Designing a minibinder against a heptose bisphosphate phosphatase

How can a small protein grip a surface where charged and polar side chains mingle with small nonpolar patches? Every polar group it buries gives up water and needs a partner in return. This is the problem posed by D-glycero-D-manno-heptose 1,7-bisphosphate phosphatase from Micromonosporaceae, approached here with a 94-residue minibinder. All structures and binding effects below are computed predictions, not measurements.

Target sequence, possibly one domain of the enzyme: MTLVPAVFFDLGGTLLALDGDEIARDERGRVTVLPGVRERLAVLAGSPVFVVTNQAGVAEGTLTERQLQADLAQLSQATGGAVTDWAACTHRRDAGCVCRKPRTGLVEGLARTHGIDLTRSTMVGDSPADQQMAVAAGMARFVWAADYFG

Starting binder: QRAREATPEQRESLRRDLRREFGLSDETFERIDEALRTSRSPFPKAALLFLSAGIELDGESMVRLLDILERNGYPAWYRNPDGSIGSSPPVPAQ

A model of the two together, with the target as the first chain:
């Protein structure tokens, strides 16, 4: 089996606009795709693209898993289906789970499912947790979202 | 993944629910049904098929779509062994 490289993105503050610490949504639940995202992901069409996100709001009761899925489905619709798959940690911040970034469970799980070589893959994010996760997972590169889309 | 769990009755109920809620043509339904049966991650594909039929789904409409799929036997997400969630069936860790 031949493993391939991929690009992994954080969600909030990287692909979708935030309102405070949460994904911003209007009265119909619409999310806002950040400037440059549609165009940049279109360049990646046909290659593996993933979203990995910490969503402790699910455990805290401020977000449902169904709403999180609806956010990601809107992103997929807006980006022409460029996103291959996603994974979300929905544990409390202090749960000690293996999936909350900077731990590597999310990217390792996606890599197993999709045949991804993390050592040839890129992480794009807007927080230190994303960078720390990329280092811990042995990923080839971390890029700040402002630089990737800027 | 094989979504062999959907019965003919569930499939017909899904067609009816999608037509009622979104006005979906039989042609678009057949493409969505195929994606649900054959795709490892059918949700992004289903959303694109709605858009190609001229139906852009907002957040509330996406929730309604997810509810319709789940009640008709099509799970919208999977729980991984580590407790995280995703849109594809997990592969065993090794």
């Amino acid at each position: 089996m031949t493993l391939v490289p991929a690009v992994f993105f954080d969600l909030g503050g990287t692909l979708l606009a935030l309102d405070g610490d949460e994904i911003a949504r209007d009265e119909r639940g619409r999310v806002t795709v950040l400037p440059g995202v549609r165009e940049r992901l279109a360049v990646l069409a046909g290659s593996p693209v993933f979203v990995v996100t910490n969503q402790a709001g699910v455990a805290e009761g401020t977000l449902t898993e169904r709403q999180l899925q609806a956010d990601l489905a809107q992103l997929s619709q807006a980006t022409g289906g460029a996103v291959t798959d996603w994974a979300a940690c929905t544990h409390r911040r202090d749960a000690g789970c293996v999936c909350r970034k900077p731990r590597t469970g999310l990217v390792e799980g996606l890599a197993r499912t999709h045949g991804i070589d993390l050592t040839r893959s890129t992480m794009v994010g807007d927080s230190p947790a994303d960078q720390q996760m990329a280092v811990a997972a042995g990923m080839a590169r971390f890029v700040w979202a402002a630089d990737y889309f800027g | 993944q094989r979504a062999r769990e959907a019965t003919p009755e569930q499939r017909e109920s899904l067609r009816r629910d999608l037509r009622r809620e979104f006005g979906l043509s039989d042609e678009t339904f057949e493409r969505i049904d195929e994606a649900l049966r054959t795709s490892r991650s059918p949700f992004p594909k289903a959303a694109l098929l709605f858009l190609s039929a001229g139906i852009e789904l907002d957040g509330e409409s996406m929730v309604r779509l997810l509810d319709i799929l789940e009640r008709n036997g099509y799970p919208a997400w999977y729980r991984n062994p580590d407790g995280s969630i995703g849109s594809s069936p997990p592969v065993p860790a090794q």

Each variant adds mutations to the best design so far, initially the starting binder, and is compared with it.

1. Q: Does the Gly59Asp variant bind more tightly than the starting design? A: No, far less tightly, by prediction. Gly59, in binder helix 4, makes a backbone hydrogen bond to target Arg28. Aspartate loses it and sits against target Gly29, near the like-charged Asp71. Binder Asp58 also loses its salt bridge to target Arg30. Added bulk and charge repulsion probably disturb this turn.

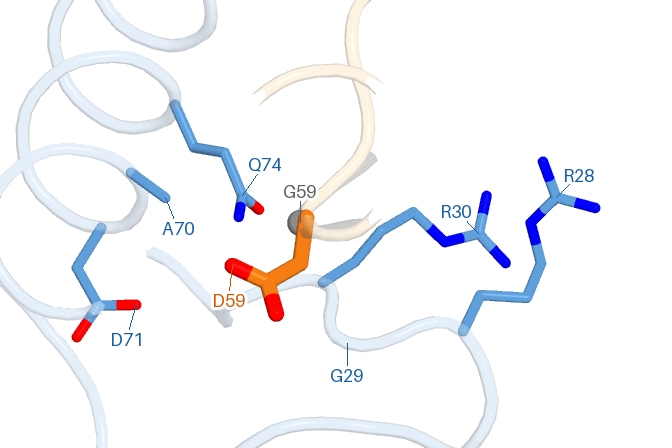
Gly59Asp near target Arg28, Gly29 and Asp71, with the old residue gray, the new one orange and the target blue. Here and below, any dashes link polar atoms that lie close in one sampled model; the description keeps to bonds found in a majority of the models.

2. Q: Does Gly83Pro/Val91Leu improve binding? A: No, predicted binding worsens. Gly83, in binder strand 2, only grazes target Thr90 and His91, while loop residue Val91 rests on target Thr113. Neither replacement keeps a stable contact, and the binder shifts. Proline may distort the strand, but the mutations are not separated.

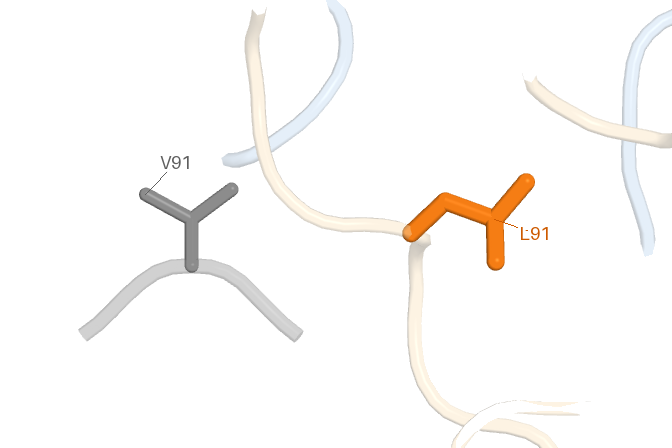
Val91Leu, with the old binder laid onto the new pose and no target residue close enough to draw.

3. Q: Might Gly83Tyr alone make this a weaker binder? A: Yes, it is predicted to be weaker. Tyrosine reaches target Ala87, Cys99, Leu106 and Gly109, and nearby binder residues gain polar bonds, though Ser84 leaves target Cys99. These gains do not explain the decline; the strand may need glycine's flexibility.

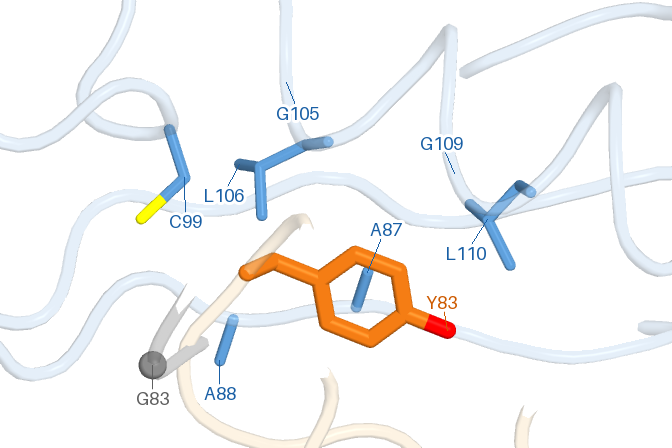
Gly83Tyr among target Ala87, Cys99, Leu106 and Gly109.

4. Q: Does the Ala47Lys/Glu60Lys variant bind more tightly? A: No, less tightly in the model. In binder helix 3, Lys47 turns a light touch into a hydrogen bond to target Ala73's backbone. In helix 4, Lys60 bonds to target Glu27's backbone but forfeits glutamate's salt bridge to Arg28. The binder's Asp58 also loses target Arg30. Positive charge plausibly suits this arginine-bearing loop poorly.

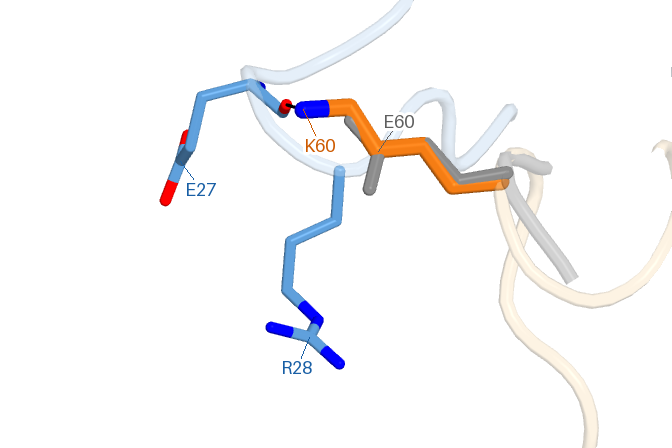
Glu60Lys beside target Glu27 and Arg28.

5. Q: Does Leu48Phe/Ile85Leu improve binding? A: No, the prediction is roughly neutral, and neither mutation is kept. Residue 48, in binder helix 3, still touches target Gly80 but leaves Gly81. Residue 85, in strand 2, loses target Trp86 and Thr90 while retaining Glu65 and its backbone bond to Ala88. That surviving bond may explain the tolerance.

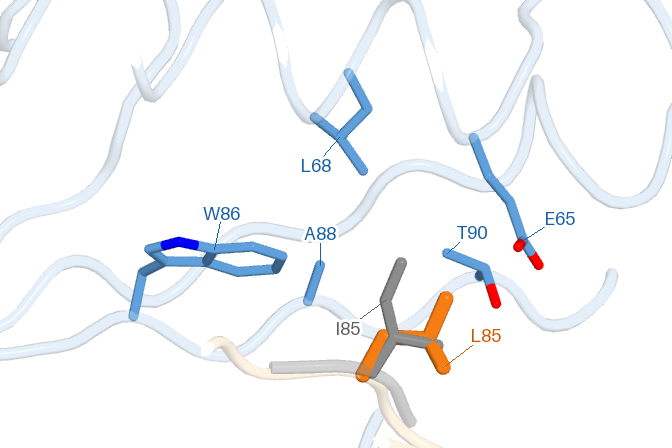
Ile85Leu near target Glu65, Trp86, Ala88 and Thr90.

6. Q: Could you tell me whether Glu56Leu/Leu57Lys weakens the binder? A: Yes, a weaker binder is expected. In the loop before helix 4, residue 56 loses its faint contact with target Gln77, and residue 57 loses its backbone hydrogen bond to it. Lys57 only brushes target Arg30, whose salt bridge with binder Asp58 disappears. The loop probably sits less well.

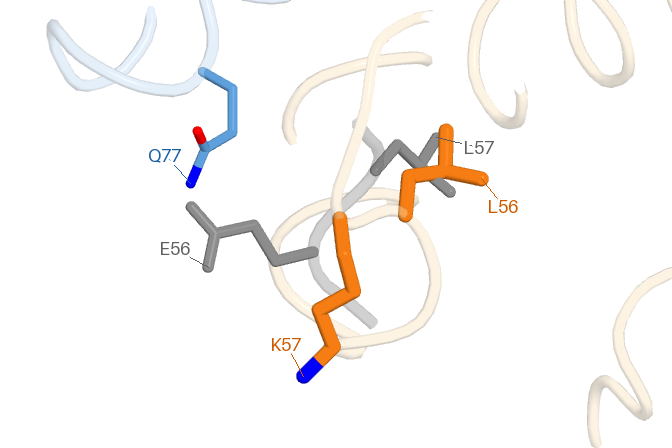
Glu56Leu/Leu57Lys near target Gln77.

7. Q: Does the Glu60Gly/Ala93Gly variant bind more tightly than the best design so far? A: No, its computed binding is looser. Gly60 keeps the backbone bond to target Arg28 but has no side chain for the salt bridge. Near the binder's tail, residue 93 releases target Arg112. Either loss could matter, as could glycine's tendency to loosen a helix.

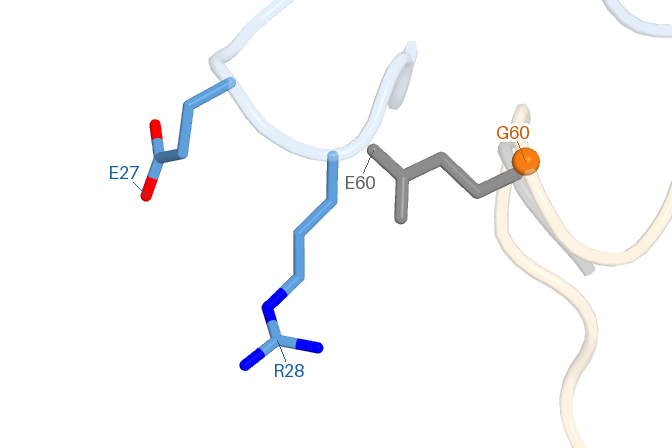
Glu60Gly beside target Glu27 and Arg28.

8. Q: Does Ser84Ile/Gln94Met improve binding? A: No, modelled binding is worse. In strand 2, isoleucine adds target Ala87 and Leu106 to serine's contact with Cys99. However, binder Asp82 leaves target Val98, and binder Ile85 leaves target Glu65. Terminal residue 94 has no lasting contact in either form. The extra bulk may displace the strand.

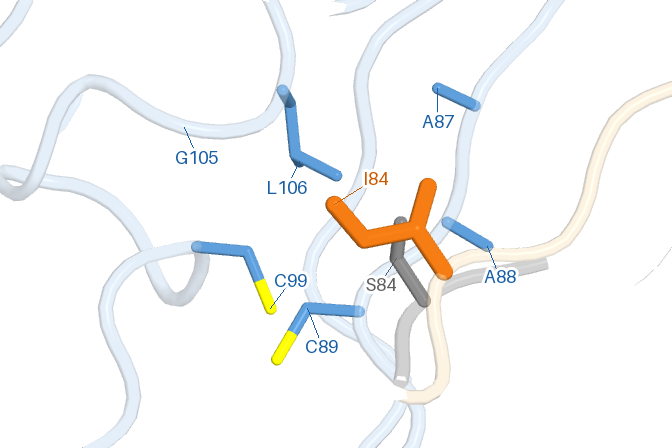
Ser84Ile near target Ala87, Cys99 and Leu106.

9. Q: I wonder, does Asp58Ser/Glu70Gly make the binder weaker? A: Yes, much weaker, according to the prediction. Asp58, just before binder helix 4, forms salt bridges with target Arg28 and Arg30, which serine hardly reaches. Within that helix, Gly70 gives up the bridge to target Arg66, and Glu60 loses its bridge to target Arg28. Leaving these arginines unpaired is the likely cost.

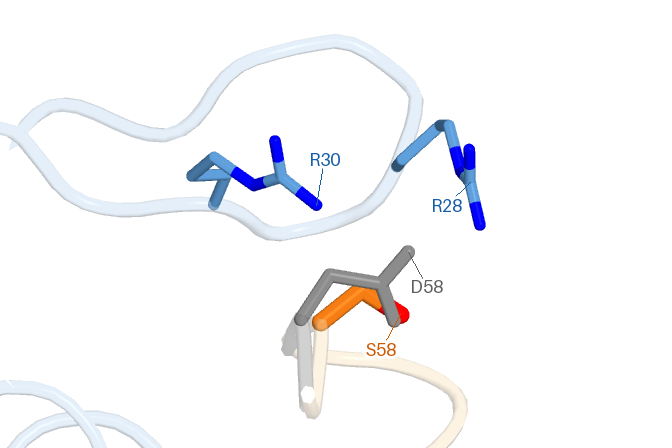
Asp58Ser beside target Arg28 and Arg30.

10. Q: Does the Ile85Glu/Val91Asn variant bind more tightly? A: No, less tightly, as computed. Glu85 loses all of isoleucine's contacts, including the backbone bond to target Ala88 that leucine preserves. Asn91 trades target Thr113 for Cys97. A carboxylate probably fits badly beside target Glu65 and Trp86, though both mutations may contribute.

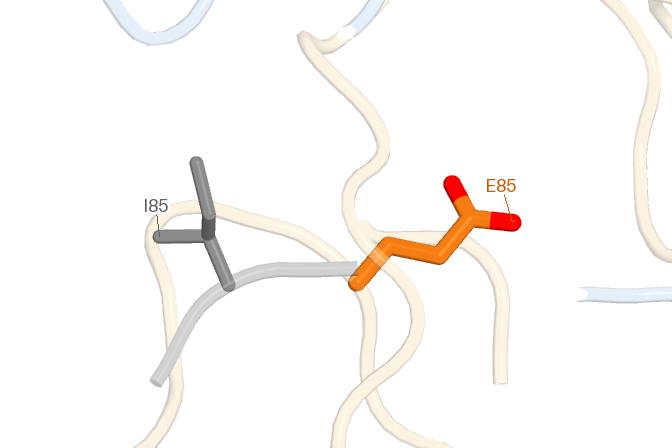
Ile85Glu, with the old binder laid onto the new pose and no target residue near enough to show.

11. Q: Does Ser84Asn/Ser87Thr improve binding? A: No, it lowers predicted binding. Asn84 keeps target Cys99 and adds Leu106. In the following loop, Thr87 still bonds to target Asp85 and touches Trp86, but loses serine's hydrogen bond to that tryptophan. The contacts give no clear explanation, although both variants that enlarge Ser84 fare worse.

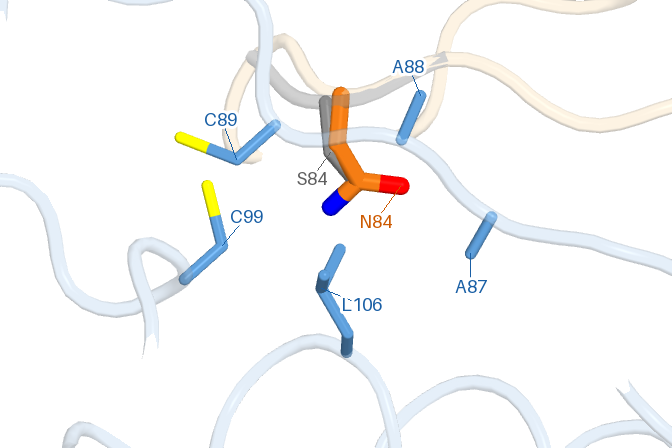
Ser84Asn near target Cys99 and Leu106.

12. Q: Would Asp58Glu/Pro92Trp leave us with a weaker binder? A: Yes, the model expects so. Glu58 keeps its charge but pairs only with target Arg28, losing Arg30. In the binder's tail, Trp92 reaches target Gly109 and Arg112, where proline has no regular partner. Aspartate's shorter reach seems better matched to the arginine pair.

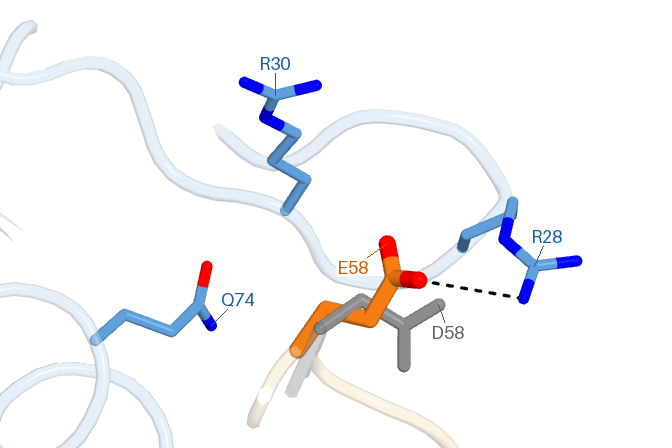
Asp58Glu near target Arg28, Arg30 and Gln74.

13. Q: Does the Leu48Phe/Leu57Glu variant bind more tightly? A: No, it is predicted to bind less tightly. Phe48 touches target Gly80 and Gly81, as leucine does. Glu57 lies against target Gln77 without the former backbone bond, and binder Met62 leaves target Gln74. Since Phe48 also appears in a neutral variant, Glu57 is the likelier cause.

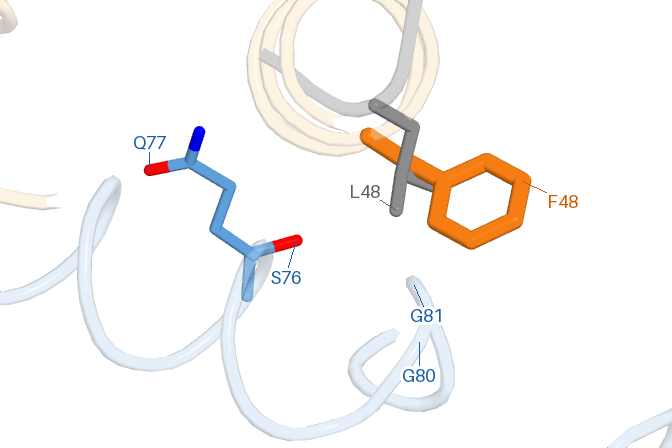
Leu48Phe near target Gln77, Gly80 and Gly81.

14. Q: Does Leu57Ile improve binding? A: No, computed binding worsens. Even this close relative of leucine loses the backbone bond to target Gln77, just as lysine and glutamate do. Leucine's particular shape probably holds the binder loop where that bond can form.

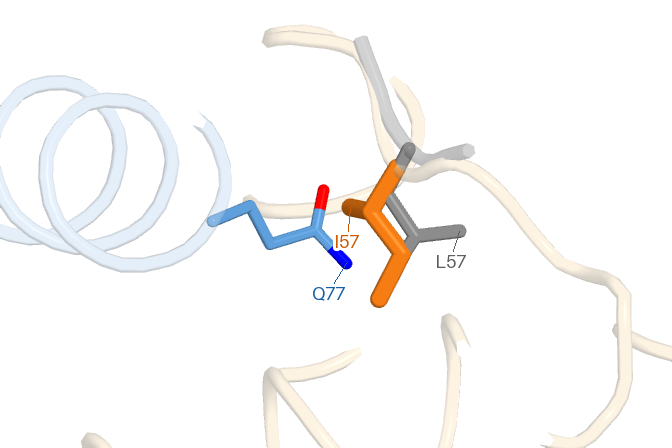
Leu57Ile beside target Gln77.

15. Q: Might you tell me whether Leu66Glu weakens the binder? A: Not weaker; it is predicted to be stronger, and becomes the best design so far. In binder helix 4, residue 66 keeps target Arg66 and Gln69 but leaves Ala70. Binder Phe43 now meets target Gln69, and binder Ile55 and Ser87 gain backbone bonds to target Gln77 and Trp86, respectively. Glu66 forms no salt bridge, so the benefit may come from these surrounding adjustments.

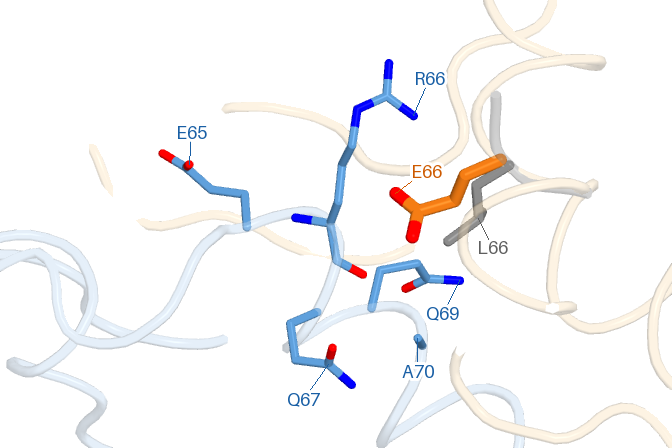
Leu66Glu near target Arg66, Gln69 and Ala70.

16. Q: Does adding Pro44Leu/Leu48Asp give tighter binding than the Leu66Glu design? A: Yes, tighter by prediction, and both mutations are carried forward. In binder helix 3, Pro44 only skims target Gln69 and Ser76, whereas leucine nestles against Ala73, Val83 and Trp86. Asp48 exchanges contact with target Gly80 and Gly81 for a hydrogen bond to Ser76. Covering a nonpolar patch and pairing a hydroxyl could both help; their shares are unknown.

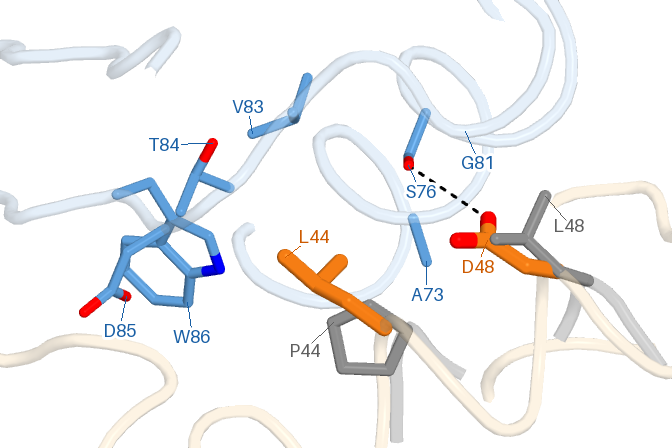
Pro44Leu/Leu48Asp near target Ala73, Ser76, Val83 and Trp86.

17. Q: Does Glu66Ile/Trp77Ile improve binding? A: Yes, modelled binding improves, making this the best design so far. Ile66 retains target Arg66 and Gln69, so a negative charge appears unnecessary here. In the binder loop after helix 4, residue 77 keeps target Glu65 and Gln69 and exchanges Trp86 for Arg66. Binder Ala76 and Ser87 gain hydrogen bonds to target Gln69. The isoleucines may fit well along the carbon stems of these polar side chains, but neither is tested alone.

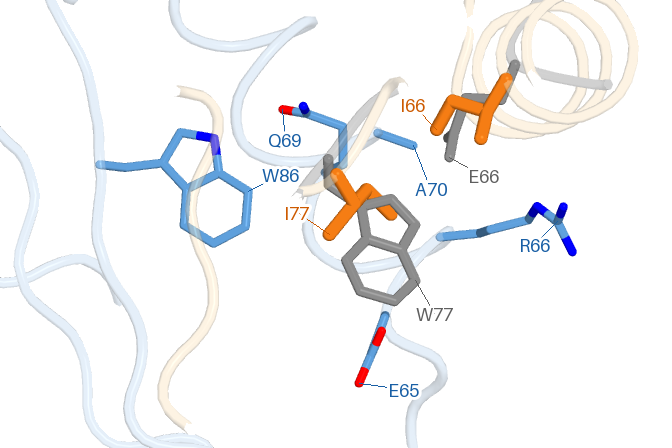
Glu66Ile/Trp77Ile near target Glu65, Arg66, Gln69 and Trp86.

18. Q: Does Asp58Ala make this design a weaker binder? A: Yes, far weaker in the prediction, so aspartate stays. Alanine touches target Arg30 but cannot form a salt bridge with it or Arg28. Binder Met62 and Ile77 lose contacts too. This single mutation supports the inference that Asp58 anchors the interface.

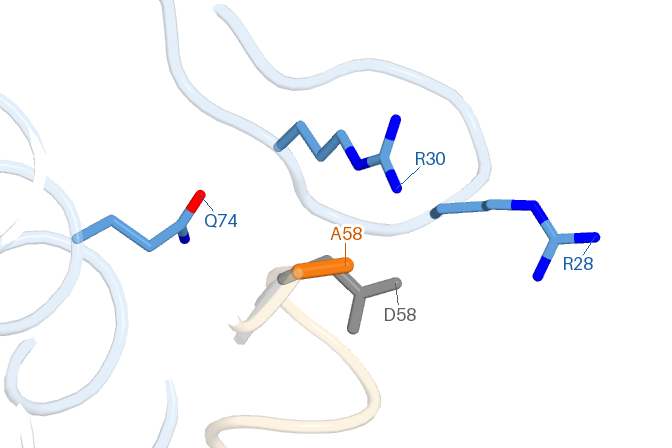
Asp58Ala near target Arg28, Arg30 and Gln74.

The best design overall is variant 17, which differs from the start by Pro44Leu/Leu48Asp/Leu66Ile/Trp77Ile. It is predicted to bind far better than the starting design, with a confidently modelled interface.

Final binder: QRAREATPEQRESLRRDLRREFGLSDETFERIDEALRTSRSPFLKAADLFLSAGIELDGESMVRLIDILERNGYPAIYRNPDGSIGSSPPVPAQ

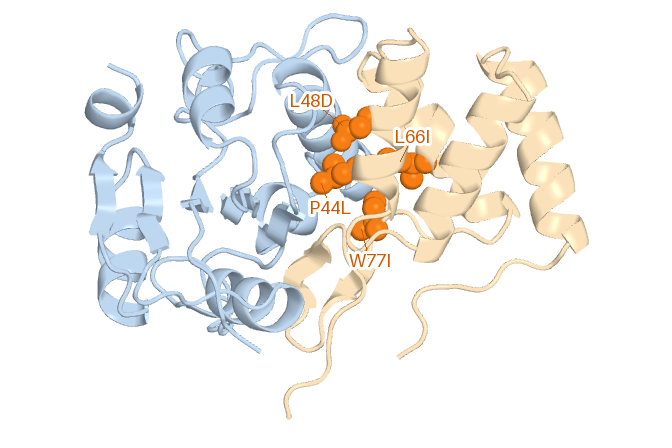
The final complex, with the target pale blue, the binder pale orange and side chains that differ from the start as orange spheres.

What does this target want from a binder? The predictions favor acidic partners for its arginines: binder Asp58 above all, bridging target Arg28 and Arg30, supported by Glu60 at target Arg28 and Glu70 at target Arg66. They favor keeping binder Leu57 and Gly59, whose backbones bond to target Gln77 and Arg28.

Along the target's helix, the favored design places Leu44 on the Ala73, Val83 and Trp86 patch, Asp48 beside Ser76, and isoleucines at binder positions 66 and 77 against Arg66 and Gln69. These residues arrive in pairs, so their individual value is uncertain. In binder strand 2, the predictions favor small residues at 83 and 84 and an aliphatic one at 85, with its backbone bonded to target Ala88.

They disfavor removing or lengthening the acid at 58, putting an acid at 59 or 85, dropping or reversing the charge at 60, and enlarging 83 or 84 merely to touch more of the target.